# Minibinder substitutions against a Maricaulis GNAT acetyltransferase domain protein

The target is an acetyltransferase (GNAT) domain-containing protein from Maricaulis.

Target sequence: MPPEMLSGEGGAIRLCEHLEPRAPTHVPTLRYAIEAAGQTVGEVRVRLGDSDDLKRHFGQIGYEVYPAYRGRGHASLACQLALTVMRDLGYGEAWITCNPENLASRRVCDKAGAELVEIIDIPVEHVMYEHGIRQKCRYRIVL

Starting binder: MTEKERKVIEWAISYIDQGLELLELIRKTKDPEERERLQKALEKADYRLNFVQSSRPYVLSGHYPENDEILQEYNRKLEEYYKSLR

A model of the two together, with the target as the first chain:
């Protein structure tokens, strides 16, 4: 099934949990710890499925590096390893979204070879709009 | 914990409370049209909870100490919510 661990130059991701949906609107999610030099430095998630909401709003890959470890390439490596997970699971492409002003995340997508397909407006009825998000960049990577 | 991070937890709790209230109303309702309306509202509250849980996993994934009162409240209510869905 999903790989338990993937390593790259300078770090790894390790599967911590296969989150099964407990509520009707949730999707199955692979939660990986990002590891470097014997430390957990963040988390990357692979959200399973290919619905429009995933590909347009949430993204199939999401990551967050702990504040003390940011700016060291951890998110970029974690994203690239997560793309390998998606390829191993049989996906032909991956979609990553980020706010346009999130320059760090956009650089991660660029380094992964993702194509910026469009910047979309968030519909006023979407929960993201309620929380102040107005636009999303939609990045696509052929696997 | 920053004030922005605390706000994320407060939103999650608010959405859980909405879900719990809706589940109680669904249990009491005999009218099929009202039950359908309430179930759609529950899906919306659940979707909002999903958004918050997905947006800052660092904050909600237990990185902060378990003795933080607001996280204890969140975890307790979340378990009640998931139990009520079954």
């Amino acid at each position: 099934m999903p790989p338990e661990m993937l390593s790259g130059e300078g770090g790894a991701i390790r599967l911590c949990e296969h989150l099964e949906p407990r509520a009707p609107t949730h999707v199955p999610t692979l939660r990986y710890a990002i590891e470097a030099a014997g430390q957990t430095v963040g988390e990357v998630r692979v959200r399973l499925g290919d619905s429009d909401d995933l590909k347009r709003h949430f993204g199939q890959i999401g990551y967050e590096v702990y504040p003390a470890y940011r700016g060291r390439g951890h998110a970029s490596l974690a994203c690239q390893l997560a793309l390998t997970v998606m390829r191993d699971l049989g996906y032909g492409e991956a979609w990553i979204t980020c706010n346009p002003e999130n320059l760090a995340s956009r650089r991660v997508c660029d380094k992964a070879g993702a194509e910026l397909v469009e910047i979309i407006d968030i519909p006023v009825e979407h929960v993201m709009y309620e929380h102040g998000i107005r636009q999303k960049c939609r990045y696509r990577i052929v696997l | 914990m920053t004030e922005k991070e605390r706000k994320v937890i407060e939103w999650a709790i608010s959405y859980i409370d909405q879900g719990l209230e809706l589940l109680e109303l669904i249990r009491k309702t005999k009218d099929p049209e009202e039950r359908e309306r309430l179930q759609k509202a529950l899906e919306k509250a659940d979707y909002r909870l999903n958004f918050v849980q997905s947006s800052r996993p660092y904050v909600l994934s237990g990185h902060y100490p378990e003795n933080d009162e607001i996280l204890q409240e969140y975890n307790r209510k979340l378990e009640e919510y998931y139990k009520s869905l079954r």

Every structure and effect described here comes from computational prediction, not measurement.

## R86->E

Within the binder, R86->E increases predicted affinity for the target. The arginine at the binder's C-terminus only grazes target R22, which carries the same charge. Glutamate forms a salt bridge with it, likely explaining the gain. This design becomes the incumbent.

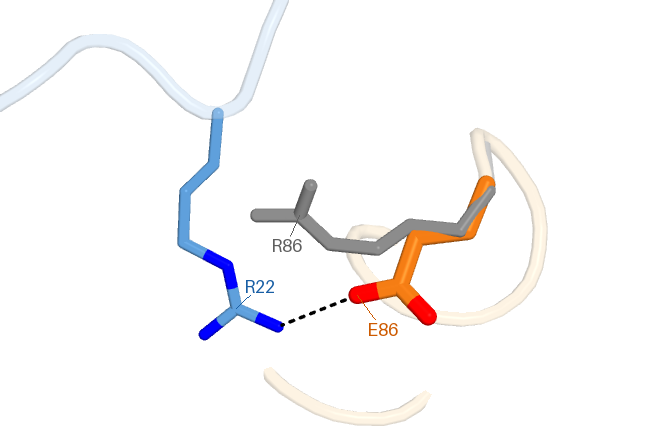
R86->E beside target R22, with the old side chain in gray, the new one in orange and target residues in blue. Only one of the repeated predictions is pictured each time, with dashes for its possible hydrogen bonds; a bond that most other predictions lack is treated as absent in the text.

## L25->E

L25->E appears to have no effect on predicted binding. Neither side chain at this helix 1 position makes steady contact with the target, so the added charge has no partner there. The incumbent stays.

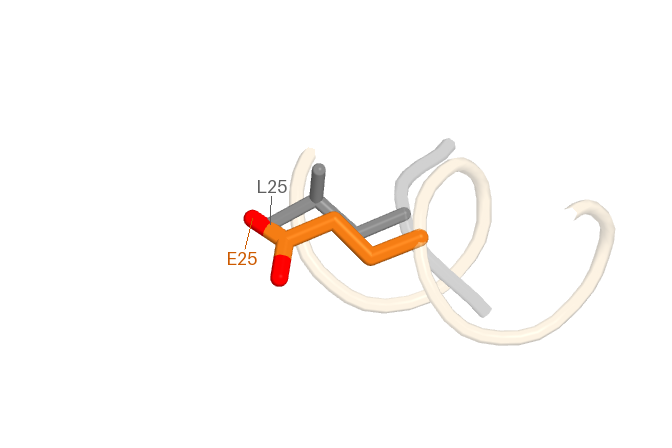
L25->E, with no target residue close enough to draw.

## K44->R

My read on K44->R: probably no real difference in modelled affinity. The helix 2 lysine only brushes target E130, while arginine forms a salt bridge with it and hydrogen bonds to the target's E125 backbone. These contacts bring no evident benefit, and K44 stays.

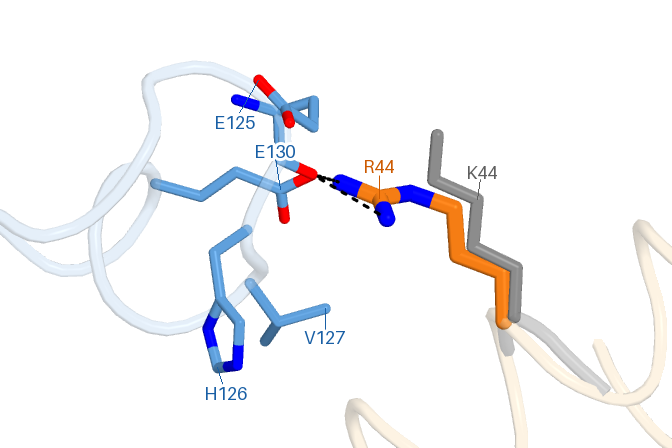
K44->R with target E125, H126, V127 and E130.

## Y15->R, N50->A, E79->D

Together, Y15->R, N50->A and E79->D sharply decrease predicted affinity. In helix 1, arginine loses the tyrosine's hydrogen bond and packing with target H131. In helix 2, alanine rests against target A23, giving up the asparagine's bond to the target's T25 backbone and its packing on H26 and F58. In helix 4, the shorter aspartate drops the salt bridge to target R22. The binder also shifts, and the blame cannot be divided. The incumbent stays.

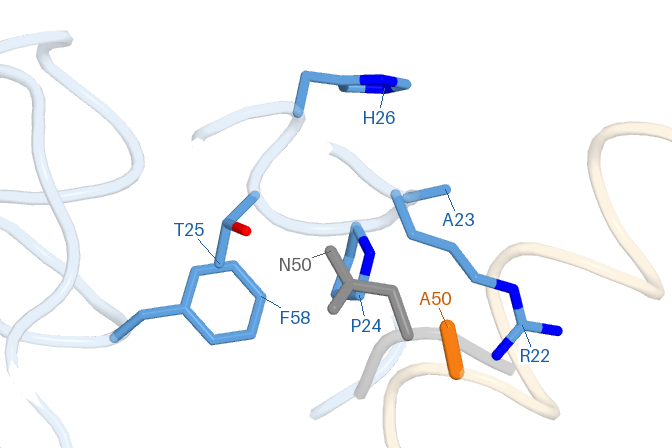
N50->A with target R22, A23, P24, T25, H26 and F58.

## K44->R, F51->D, E79->R

K44->R, F51->D and E79->R appear to impair predicted binding severely, and are dropped. No reliable complex emerges. Since K44->R is neutral alone, suspicion falls on the others. Aspartate puts a charge where binder F51, in helix 2, sits against target F58, V127, M128, H131 and I133. Arginine at 79 replaces the acidic partner of target R22 with a like charge.

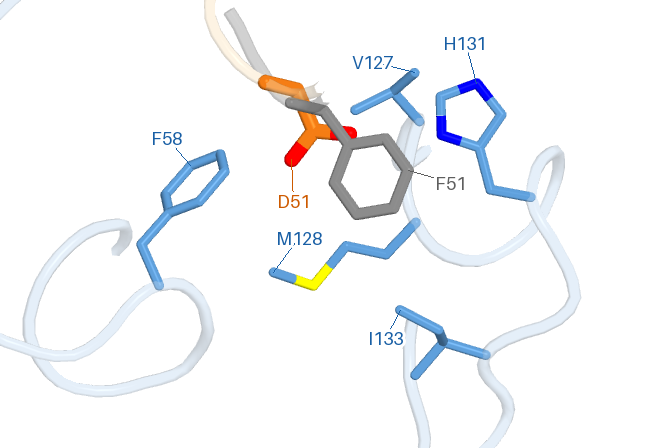
F51->D with target F58, V127, M128, H131 and I133.

## S54->P

My read on S54->P: probably a large loss in predicted affinity. The serine, late in helix 2, lies against target F58, and proline loses that contact. Nearby, binder R56 leaves its salt bridge with target E64 and approaches target R31. Proline lacks a backbone NH and may distort this end of the helix. S54 stays.

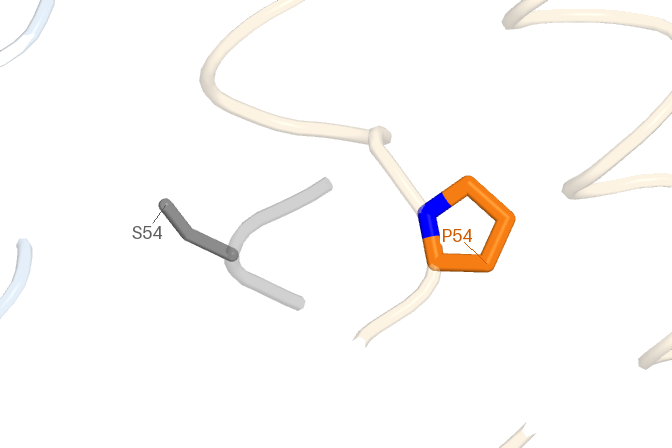
S54->P, with the old binder laid onto the new pose and no target residue close enough to draw.

## Y47->F

Within the binder, Y47->F decreases predicted affinity. Both rings pack from helix 2 against target T25, D53, F58, H126 and V127. Phenylalanine lacks the hydroxyl that hydrogen bonds to target D53 and H126, and a backbone bond to T25 also disappears. This site seems to need the polar tip as well as the ring, so Y47 stays.

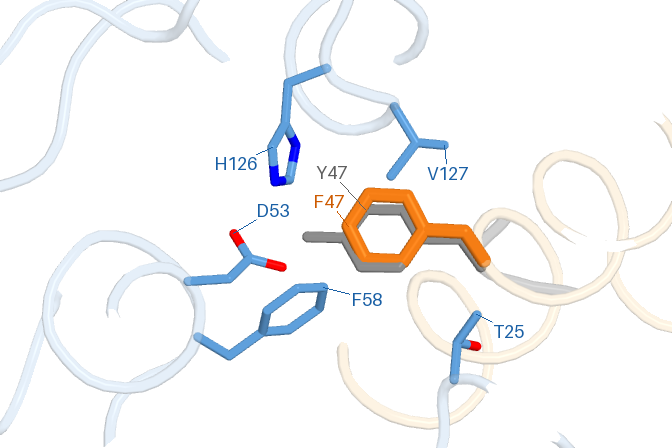
Y47->F with target T25, D53, F58, H126 and V127.

## E43->S, R48->L, F51->Q

E43->S, R48->L and F51->Q, all in helix 2, appear to weaken modelled binding greatly and are discarded. The binder finds no dependable placement. Its E43 only skims target T25, so the likelier causes are the other two: leucine cannot replace R48's salt bridge to target E130, and glutamine puts a polar group into F51's largely hydrophobic site.

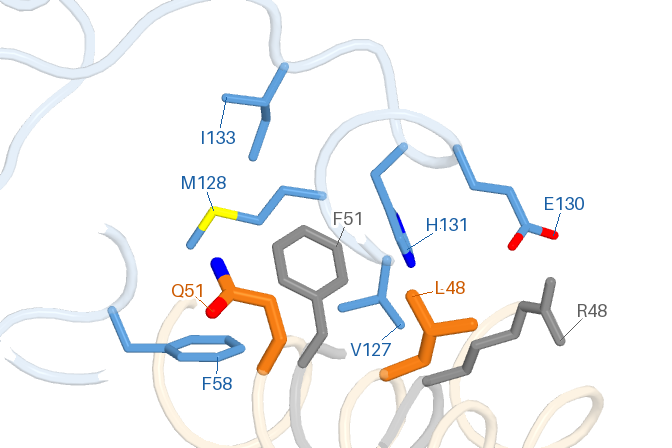
F51->Q and R48->L with target F58, V127, M128, E130, H131 and I133.

## N50->H, P57->K, Y82->W

My read on N50->H, P57->K and Y82->W: probably a steep drop in computed affinity. Histidine keeps the packing on target H26 and F58 but loses the bond to the T25 backbone. Lysine in helix 3 brings positive charge near target R47. Tryptophan in helix 4 spreads from target R22 onto A23 and H26, while binder E79 loses its salt bridge to R22. The added packing apparently cannot offset the polar costs. The incumbent stays.

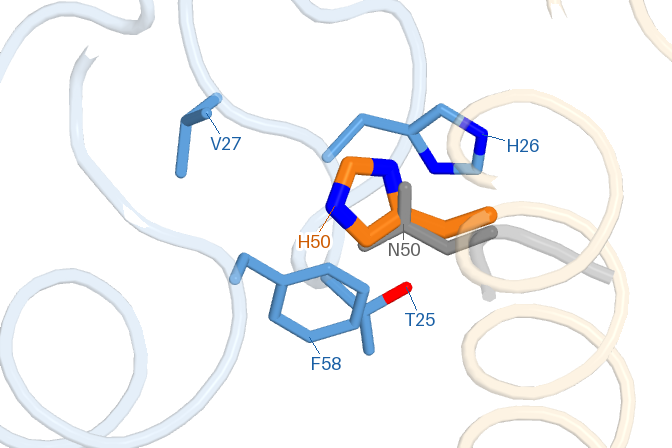
N50->H with target T25, H26, V27 and F58.

## E43->K, R48->P, S61->I

Combined, E43->K, R48->P and S61->I greatly decrease predicted affinity. Lysine makes no steady target contact. Proline removes the salt bridge to target E130 and may disrupt helix 2, while isoleucine in helix 3 cannot keep the serine's hydrogen bond to target E43. The binder shifts, and its Y15 leaves target H131. None of these is kept.

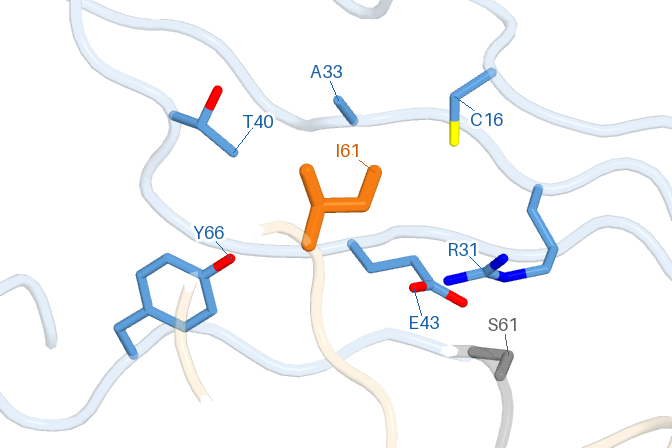
S61->I near target R31, E43 and Y66, with the old binder laid onto the new pose.

## Y15->F

Y15->F appears to impair predicted binding. The ring still lies against target H131, but the hydrogen bond to it goes with the hydroxyl, which plausibly explains the loss. More distant contacts also disappear, including binder S61's bond to target E43. Y15 stays.

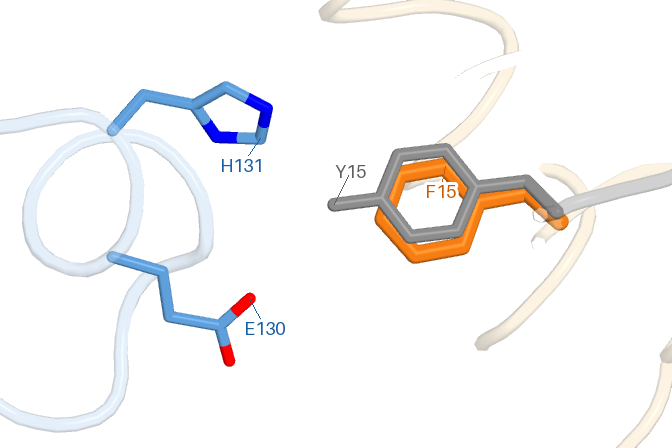
Y15->F with target E130 and H131.

## Y47->Q, E79->Q, K83->Q

My read on Y47->Q, E79->Q and K83->Q: probably a major loss in predicted affinity. Glutamine at 47 touches only target T25, giving up the tyrosine's hydrogen bonds and most of its packing. Neutralizing binder E79 removes a salt bridge to target R22, whereas binder K83 has only marginal contact with R22 to lose. The first two seem the likelier causes, and the incumbent stays.

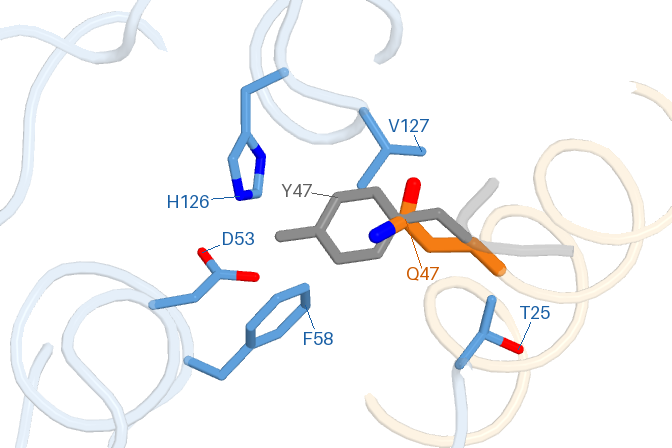
Y47->Q with target T25, D53, F58, H126 and V127.

## D46->G

Within the binder, D46->G sharply decreases predicted affinity. The helix 2 aspartate packs on target P24 and T25 and hydrogen bonds to both the side chain and backbone of T25. Glycine keeps only a bond through its own backbone, and binder N50 also releases T25. Aspartate seems to anchor this target loop, though glycine may also loosen the helix. D46 stays.

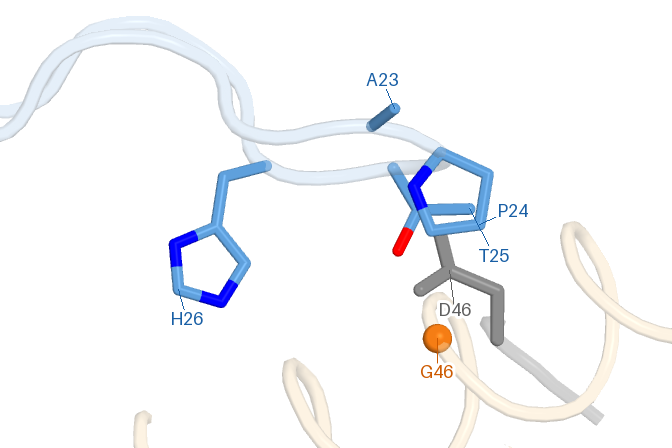
D46->G with target A23, P24, T25 and H26.

## K44->F, Y47->M, S54->L

K44->F, Y47->M and S54->L appear to reduce modelled binding. Phenylalanine merely grazes target E125, V127 and E130. Methionine holds target T25 and V127 but loses D53, F58 and H126. Leucine keeps the serine's contact with target F58 and adds target R47. Losing the tyrosine's hydrogen bonds could explain the result, as with Y47->F. The incumbent stays.

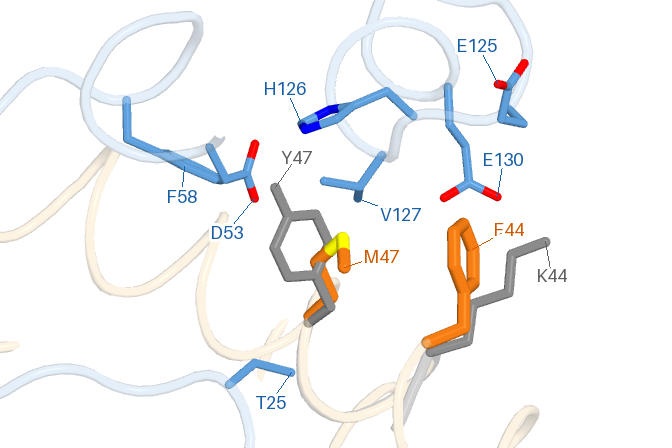
Y47->M and K44->F with target T25, D53, F58, E125, H126, V127 and E130.

## E43->L, R56->H, K83->E

My read on E43->L, R56->H and K83->E: probably a gain in predicted affinity. Leucine packs against target P24, a nonpolar contact the glutamate lacks. Histidine, in the loop after helix 2, gives up the salt bridge to target E64 but also removes a positive charge near target R70. Glutamate at 83 still only brushes target R22, though its charge is now complementary. No substitution can be credited individually, and all three enter the new incumbent.

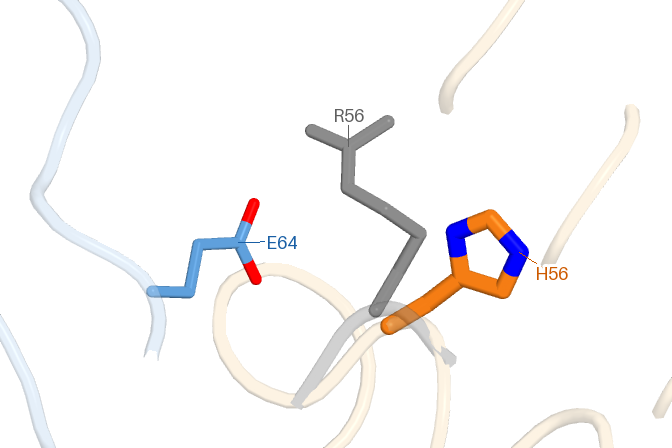
R56->H with target E64.

## Y47->F, F51->G, Y58->S

Together, Y47->F, F51->G and Y58->S greatly decrease predicted affinity. Position 47 loses its hydrogen bonds to target D53 and H126, and glycine leaves the F51 site almost empty. In helix 3, serine hydrogen bonds to target E64 but gives up the tyrosine's packing on target E64, Y66 and P67. The losses likely compound, and the incumbent stays.

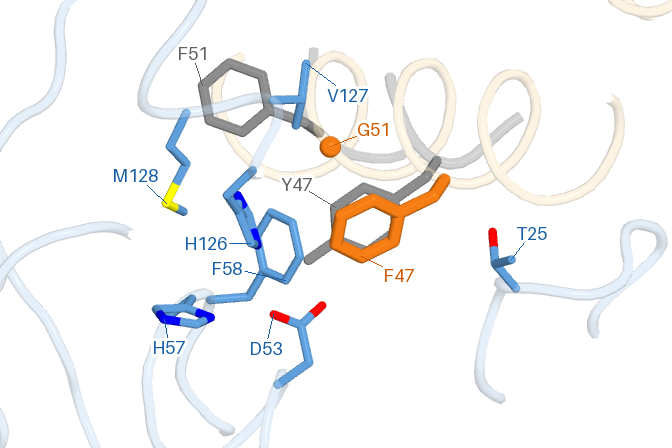
Y47->F and F51->G with target T25, D53, H57, F58, H126, V127 and M128.

## F51->S, H56->Q, S61->D

F51->S, H56->Q and S61->D appear to impair predicted binding. Serine at 51 retains only target F58, and glutamine loses the histidine's faint contact with target E64. Aspartate gains a salt bridge to target R45 but sits near the like-charged target E43. The lost packing at 51 is a plausible cause. The incumbent stays.

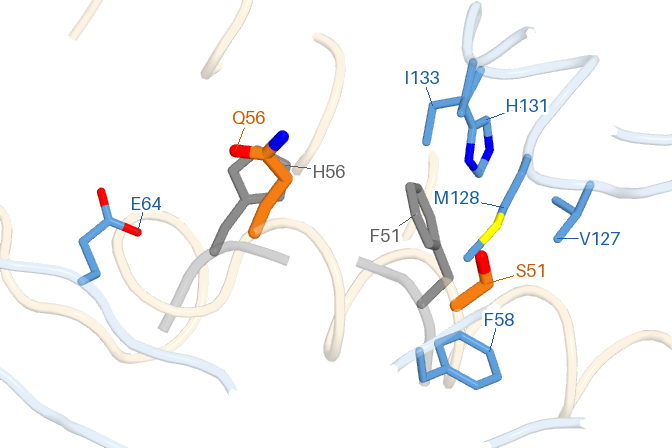
F51->S and H56->Q with target F58, E64, V127, M128, H131 and I133.

## F51->S

My read on F51->S alone: probably a loss in predicted affinity. Serine touches target F58 but loses V127, M128, H131 and I133, and a new contact between binder V52 and target H131 does not compensate. This substitution could by itself account for the previous design's decline, suggesting that the site needs nonpolar bulk. F51 stays.

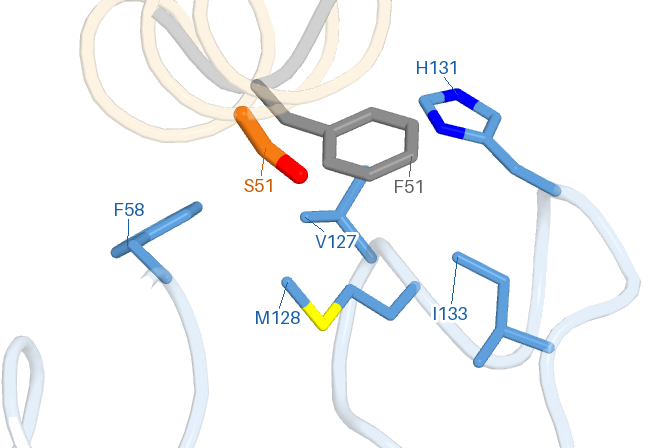
F51->S with target F58, V127, M128, H131 and I133.

## Y47->L, Y58->N, L85->Y

Within the binder, Y47->L, Y58->N and L85->Y decrease predicted affinity. Leucine packs on target T25, F58 and V127 but cannot hydrogen bond to D53 or H126. Asparagine keeps target E64 and Y66 but loses P67. Tyrosine at 85, in helix 4, covers target A23 and P24 as the leucine does. Position 47 is again a likely contributor, and the incumbent stays.

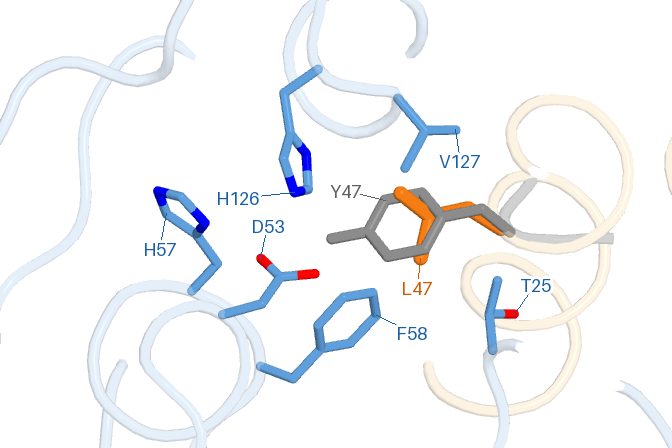
Y47->L with target T25, D53, H57, F58, H126 and V127.

## The resulting design

The best design carries E43->L, R56->H, K83->E and R86->E. It has a confidently modelled interface and is predicted to bind far better than the starting binder.

Final binder: MTEKERKVIEWAISYIDQGLELLELIRKTKDPEERERLQKALLKADYRLNFVQSSHPYVLSGHYPENDEILQEYNRKLEEYYESLE

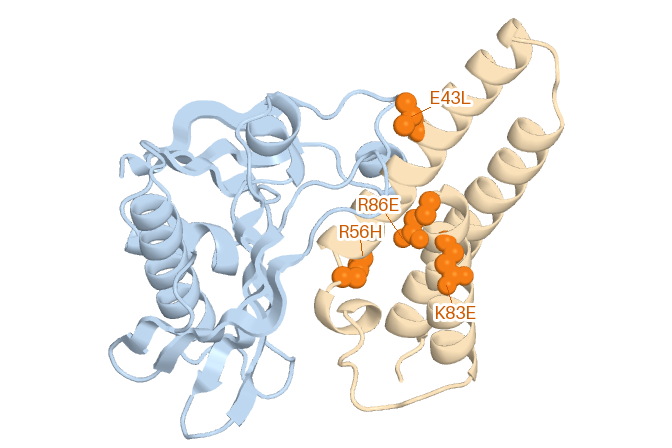
The final complex, with the target in pale blue, the binder in pale orange and side chains that differ from the start as orange spheres.

## What the target wants

The predictions favor an interface built on binder helix 2. It needs aspartate at 46 to hold target T25, tyrosine at 47 to pack and hydrogen bond with target D53 and H126, and a large hydrophobic side chain at 51 against target F58, V127, M128 and I133. In helix 1, tyrosine at 15 is preferred to phenylalanine beside target H131.

Near target R22 the predictions favor acidic residues, most clearly glutamate at binder position 86. Binder R48, N50, Y58 and E79 also look worth keeping, and L43, H56 and E83 worth adopting together, though all are tested only in combinations.

Avoid removing the hydroxyls at binder positions 15 and 47, small or polar residues at 51, glycine at 46 and proline in helix 2. A new salt bridge is not enough in itself, as K44->R shows, and the predicted gains come from substitutions around an intact core.